Minibinder variants against bacterial acyl carrier protein

The target is a bacterial acyl carrier protein.

Target sequence: MSNALKTSIREFVEASFLFREGRNGLTNEESLLAAGLIDSTGILELVEHLETNFGITVEDDEIVPENLDSIDLIAAYVARKHGAKITGIAV

Starting binder: SKEAIFDAYEARFEALADAFREKVKEQIKERGMSEEEGRIYLARGDRLHRIMASAFRLLKRILDQKGATEEEIRKELDDFLALFIKSAKKFRAN

Modelled complex:
Amino acid sequence: MSNALKTSIREFVEASFLFREGRNGLTNEESLLAAGLIDSTGILELVEHLETNFGITVEDDEIVPENLDSIDLIAAYVARKHGAKITGIAV
Amino acid sequence: SKEAIFDAYEARFEALADAFREKVKEQIKERGMSEEEGRIYLARGDRLHRIMASAFRLLKRILDQKGATEEEIRKELDDFLALFIKSAKKFRAN
């Protein structure tokens, strides 16, 4: 998994969520839900970003904390979607 | 109650989604789409509805977890409905 993937996700999260909260710093493991960083706009923006920037399709049943609740989880989710896209097997 | 507020907003969201689906059907006829093109376009609209429904459920969990007040819940859910309306307009503009 490339550092470019995590860097891109971090830049989006910082620009979209941390700036609005006036907060500095977020670890790759930190829960976005527990930190209160995700709202209705943030959920849709994240999904749109992942689809547009990484060329994946986010299914509605994949919009869950297990896939989206930290930079690490989002990066792992995107990597799994890329593997599924290459093989044609749903993740 | 908080649950009553969530229930009311969910009902409003679903009503907006129903209206959106009807506008998409009208647009399919208006643009003279083939049967296949229309089916794909409608399915993409239905996908937007399902994604927003999942986002609503996640937002409810977030608001419950942080102990949001009724006023905070209404504000967030107003913003959610506005977001759906905007997304639906963007969809139909394509």

Every structure and every effect on binding described here is a computed prediction, and none has been measured.

The first mutant carries R47->H, in the binder's second helix. What the swap does, basically, is leave predicted binding as it was. R47 forms a salt bridge with target E51 and a hydrogen bond to the backbone of target V58. The histidine cannot be placed reliably, so it is unclear what replaces those contacts. The starting design remains the running best.

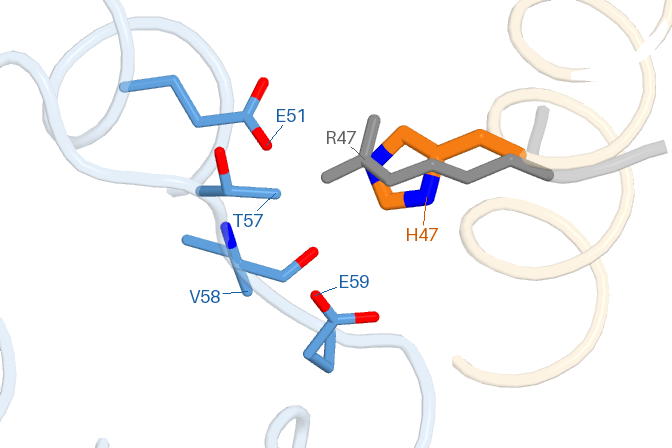
R47->H near target E51, T57 and V58, with the old side chain gray, the new one orange and target residues blue. The close-ups each come from a single predicted structure, whose polar contacts are dashed; the text goes by what most predictions agree on, which may be fewer bonds.

Next is A55->F/L59->Y, both in helix 2. Predicted affinity for the target: worsened. In the running best, A55 rests against target I43 and L59 against target S40. Two aromatic rings may be too bulky for this patch, but their placement is uncertain and neither can be blamed alone. Both swaps are dropped.

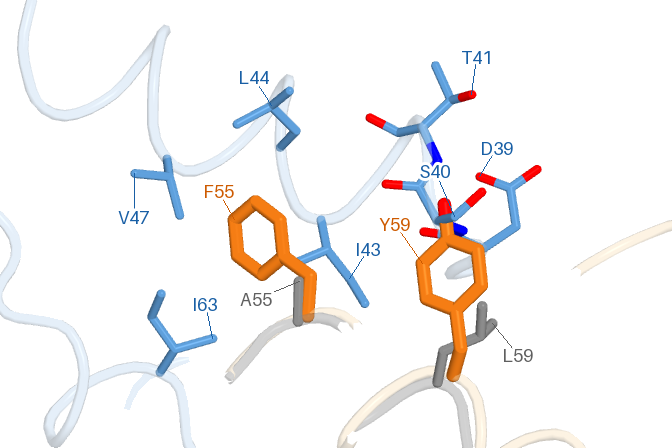
A55->F/L59->Y laid onto the earlier design's pose, near target S40, I43 and L44.

Were the binder to take on L83->P, the expected result would be a loss of binding. L83 reaches from helix 3 to make a hydrophobic contact with target L44. The mutant's geometry is unresolved, but proline probably gives up that contact and, lacking a backbone NH, disturbs the helix. L83 stays.

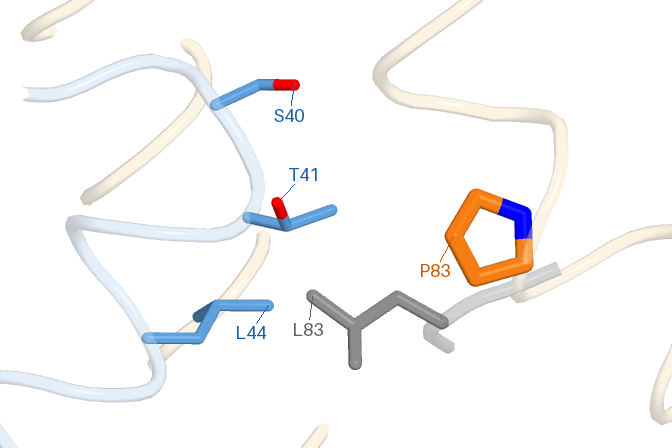
L83->P beside target S40, T41 and L44.

With I51->V/E76->Q, the prediction is that the binder may well hold the target much as before. In helix 2, I51 touches target D60 and I63, while the shorter valine keeps only I63. In helix 3, E76 puts a negative charge near target D39, while neutral glutamine just grazes target D39 and S40. Lost packing and eased repulsion could cancel, or both could be minor. Neither swap is kept.

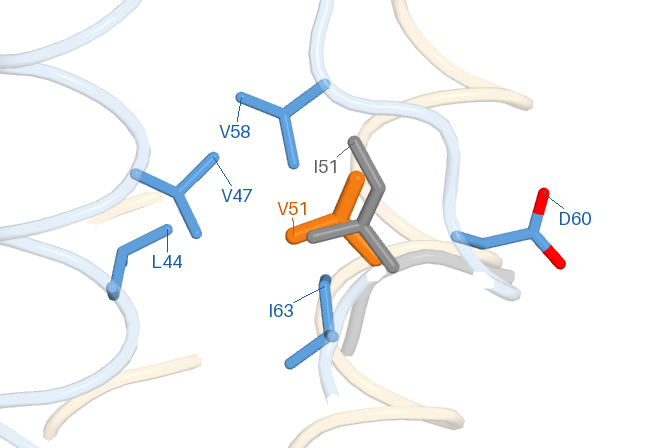
I51->V among target V47, V58, D60 and I63.

The modeled complex suggests that Q65->K/D79->G, versus the running best, does not appreciably change binding. Q65 in helix 2 has no consistent target contact, and D79 in helix 3 only brushes target S40. The new residues have no dependable placement, but the result fits two peripheral positions. The running best stands.

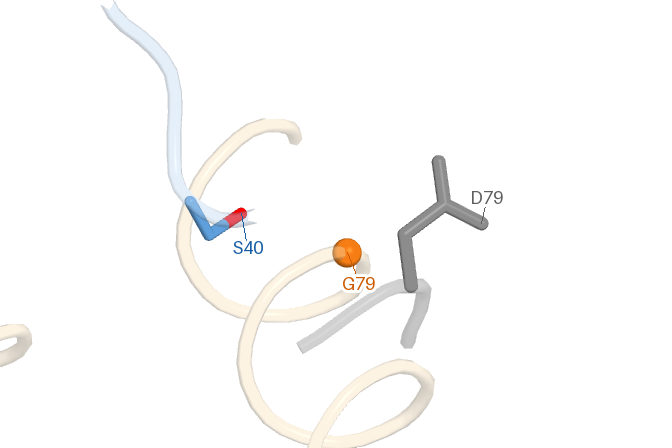
D79->G next to target S40.

After L59->S, the complex is predicted to hold together about as before. The helix 2 leucine lies against target S40, which the smaller serine hardly reaches. Binder S54 also loses its packing against target D60. Neither contact seems to contribute much here, and the swap is not carried forward.

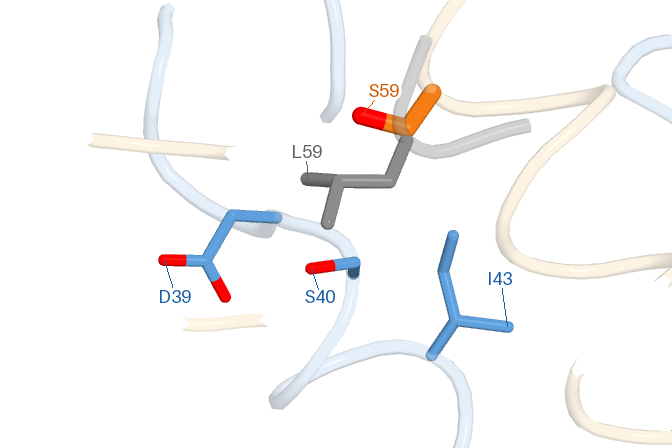
L59->S near target D39, S40 and I43.

What I62->P does, in the prediction, is leave binding roughly where it was. I62 sits late in helix 2 and meets target L33. Proline would ordinarily strain a helix and might cost less toward its end, but the modeled structure is too uncertain to explain the tolerance. I62 stays.

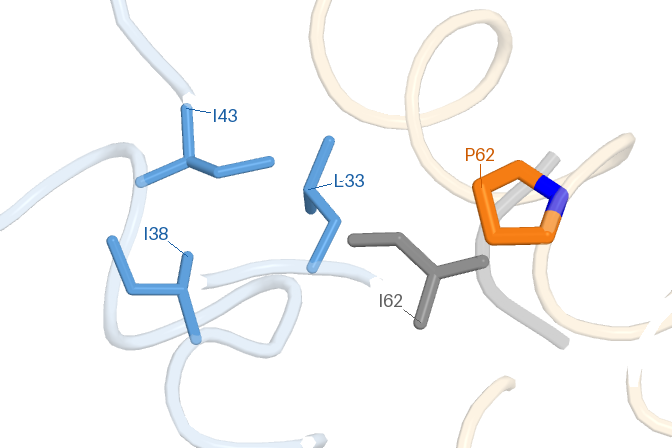
I62->P near target L33, I38 and I43.

Next is R50->Q/D79->Q. Computed affinity for the target: worsened. R50 in helix 2 lies along target D60 and forms a salt bridge with it, whereas D79 is marginal to the interface. Neither glutamine is placed with confidence. Loss of the charge pair is a plausible cause, especially as an earlier mutant tolerates glycine at binder position 79, but the swaps are not tested separately. Both are dropped.

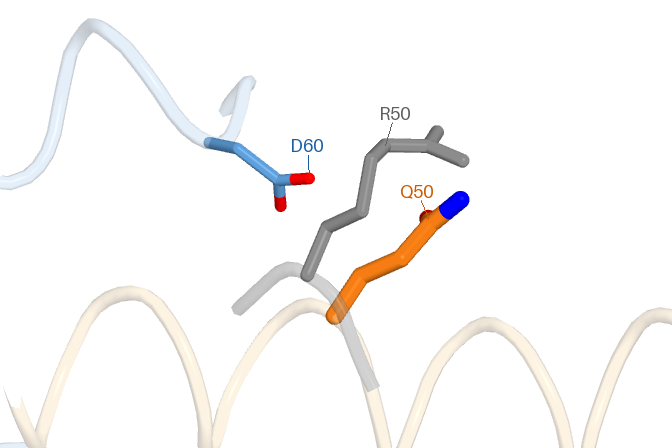
R50->Q beside target D60.

Were the binder to take on R47->N/I51->Y, the predicted result would be weaker binding. Asparagine is neutral and may be too short to reach arginine's partners, target E51 and V58. Tyrosine may crowd the spot where I51 meets target D60 and I63. With no trustworthy geometry for this mutant, either swap or both could be responsible. Neither is kept.

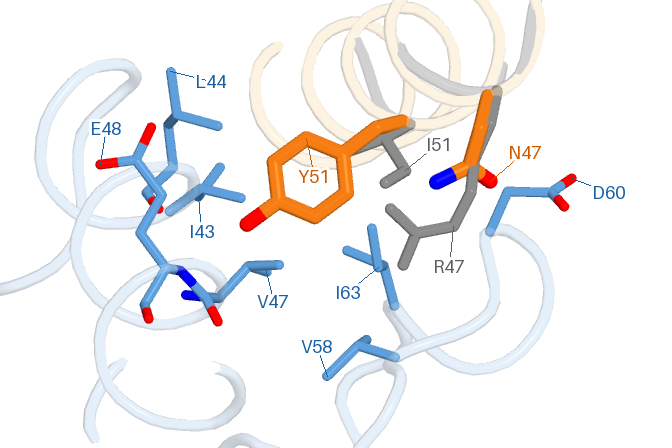
R47->N/I51->Y laid onto the earlier design's pose, near target V47, V58, D60 and I63.

With R47->F, the binder is expected to bind the target less avidly. The ring's position is uncertain, but phenylalanine can supply neither the salt bridge to target E51 nor the side-chain hydrogen bond to the target V58 backbone. Since histidine is tolerated here, the likelier problem is lost polarity rather than the presence of a ring. The running best is unchanged.

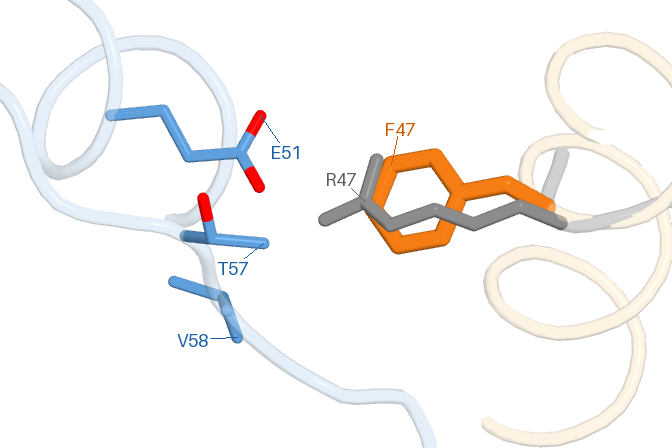
R47->F laid onto the earlier design's pose, near target E51, T57 and V58.

The modeled complex suggests that R47->H/A55->R, versus the running best, loosens binding to the target. R47->H alone makes little difference, which points to A55->R, at least in this pairing. Neither side chain is reliably located, but a long, charged arginine seems a poor match for the place where alanine meets hydrophobic target I43. The pair is dropped.

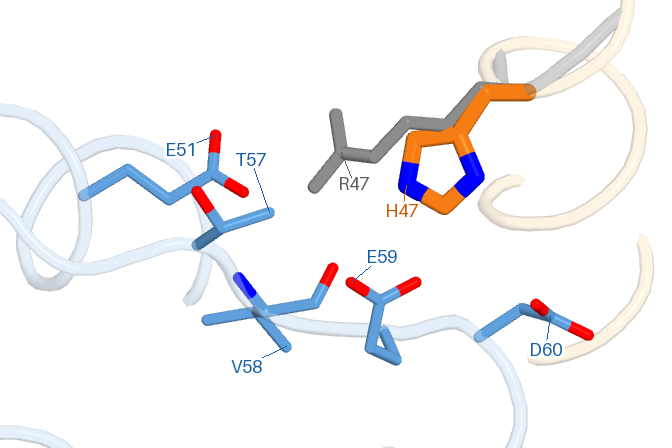
R47->H laid onto the earlier design's pose, near target E51, V58 and D60.

Following R61->V, the computed complex stays about as stable as before. R61 in helix 2 leans against target P65. Whether valine preserves that contact is unresolved, but the arginine's length and charge appear dispensable in this background. R61 stays.

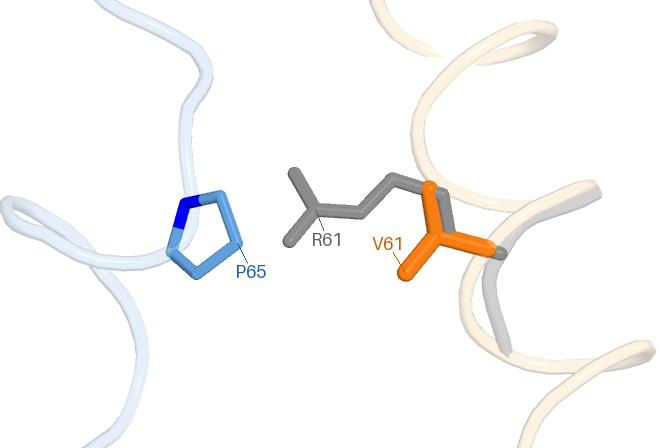
R61->V beside target P65.

What R47->H/S54->G does, basically, is boost predicted binding by a large margin. H47 lies against target E51 and hydrogen-bonds to it, replacing arginine's salt bridge and backbone bond. Further along helix 2, S54 touches target D60 and I63 and hydrogen-bonds to the D60 backbone, whereas G54 only skims those residues. Binder I51 gains a contact with target V58.

Because R47->H alone changes little, the gain needs S54->G, though glycine is not tested without the histidine. Removing the serine side chain may let the helix settle into a better fit, one worth more than the lost hydrogen bond. This mutant becomes the running best.

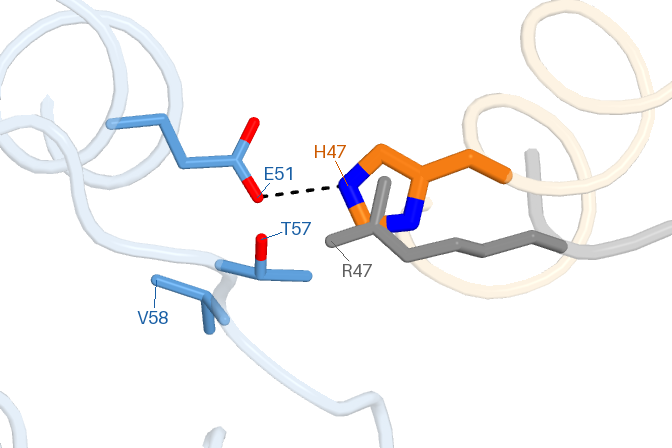
R47->H alongside target E51, T57 and V58.

Next is H47->M, made on the new running best. Predicted affinity for the target: much worse. Methionine has no settled position in the model, and its side chain cannot donate the hydrogen bond that H47 gives target E51. Together with the phenylalanine result, this suggests that the target's glutamate needs a polar partner within reach. H47 stays.

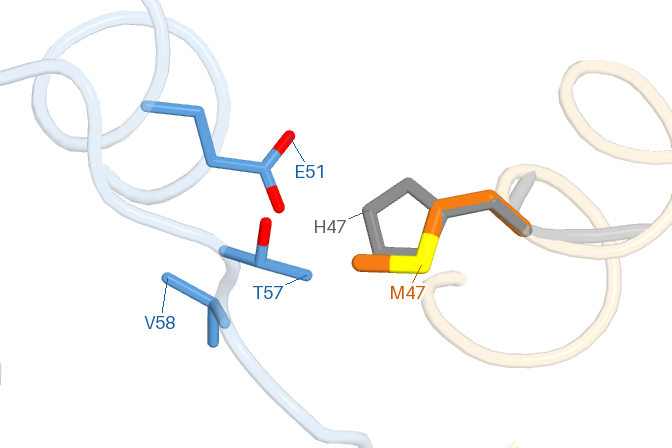
H47->M laid onto the earlier design's pose, near target E51, T57 and V58.

Were the binder to take on A55->V, the modeled result would be an improvement in binding. Alanine contacts only target I43, while valine keeps that contact and also reaches target S40. A modest increase in nonpolar bulk seems to fill spare room, which phenylalanine and arginine may overfill in the earlier double mutants. V55 joins H47 and G54 in the running best.

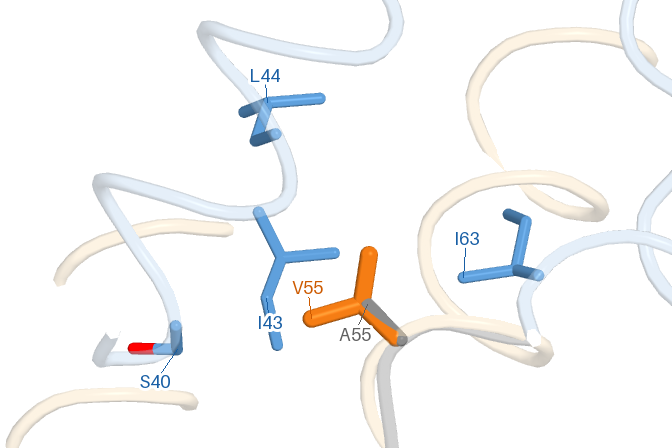
A55->V among target S40, I43, L44 and I63.

With S87->L, the model indicates that the binder may well bind the target less avidly. S87 in helix 3 scarcely reaches target L44, while leucine sits right against it. That added hydrophobic contact looks favorable, so the contacts do not explain the loss. S87 stays.

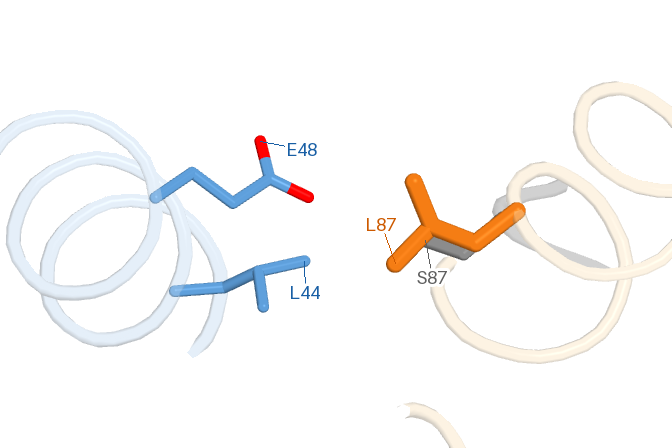
S87->L near target L44 and E48.

The best design overall carries R47->H/S54->G/A55->V. It is predicted to bind far better than the start, and its interface is modeled with confidence.

Final binder: SKEAIFDAYEARFEALADAFREKVKEQIKERGMSEEEGRIYLARGDHLHRIMAGVFRLLKRILDQKGATEEEIRKELDDFLALFIKSAKKFRAN

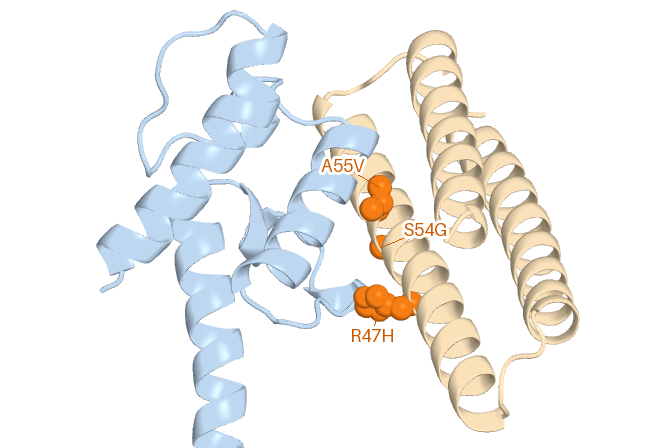
The whole final complex, with the target pale blue, the binder pale orange and the side chains that differ from the start as orange spheres.

The predictions favor a binder whose second helix lays nonpolar side chains along the target's hydrophobic surface. Binder I51 meets target V47, V58 and I63, and binder M52 meets target L44. Binder V55 covers target S40 and I43, binder L58 spans target I43, I63 and P65, and binder I62 reaches target L33. From helix 3, F80 and L83 add support around target S40 and L44. Size appears to matter in the middle of helix 2, where the favored combination is glycine at 54, alongside H47, and a small branched side chain at 55.

Around that core, the predictions favor polar partners for the target's acidic residues. Binder H47 hydrogen-bonds to target E51, and binder R50 rests against target D60. In the final model, the salt bridge to target D60 comes from binder R57, which also bonds to its backbone, while binder R61 touches target P65 and pairs with target E66.

On the binder, the predictions argue against nonpolar side chains at 47, proline at 83 and leucine at 87. Less firmly, since the evidence comes from paired swaps, they also disfavor large residues at 55, tyrosine at 51 or 59, and loss of the positive charge at 50.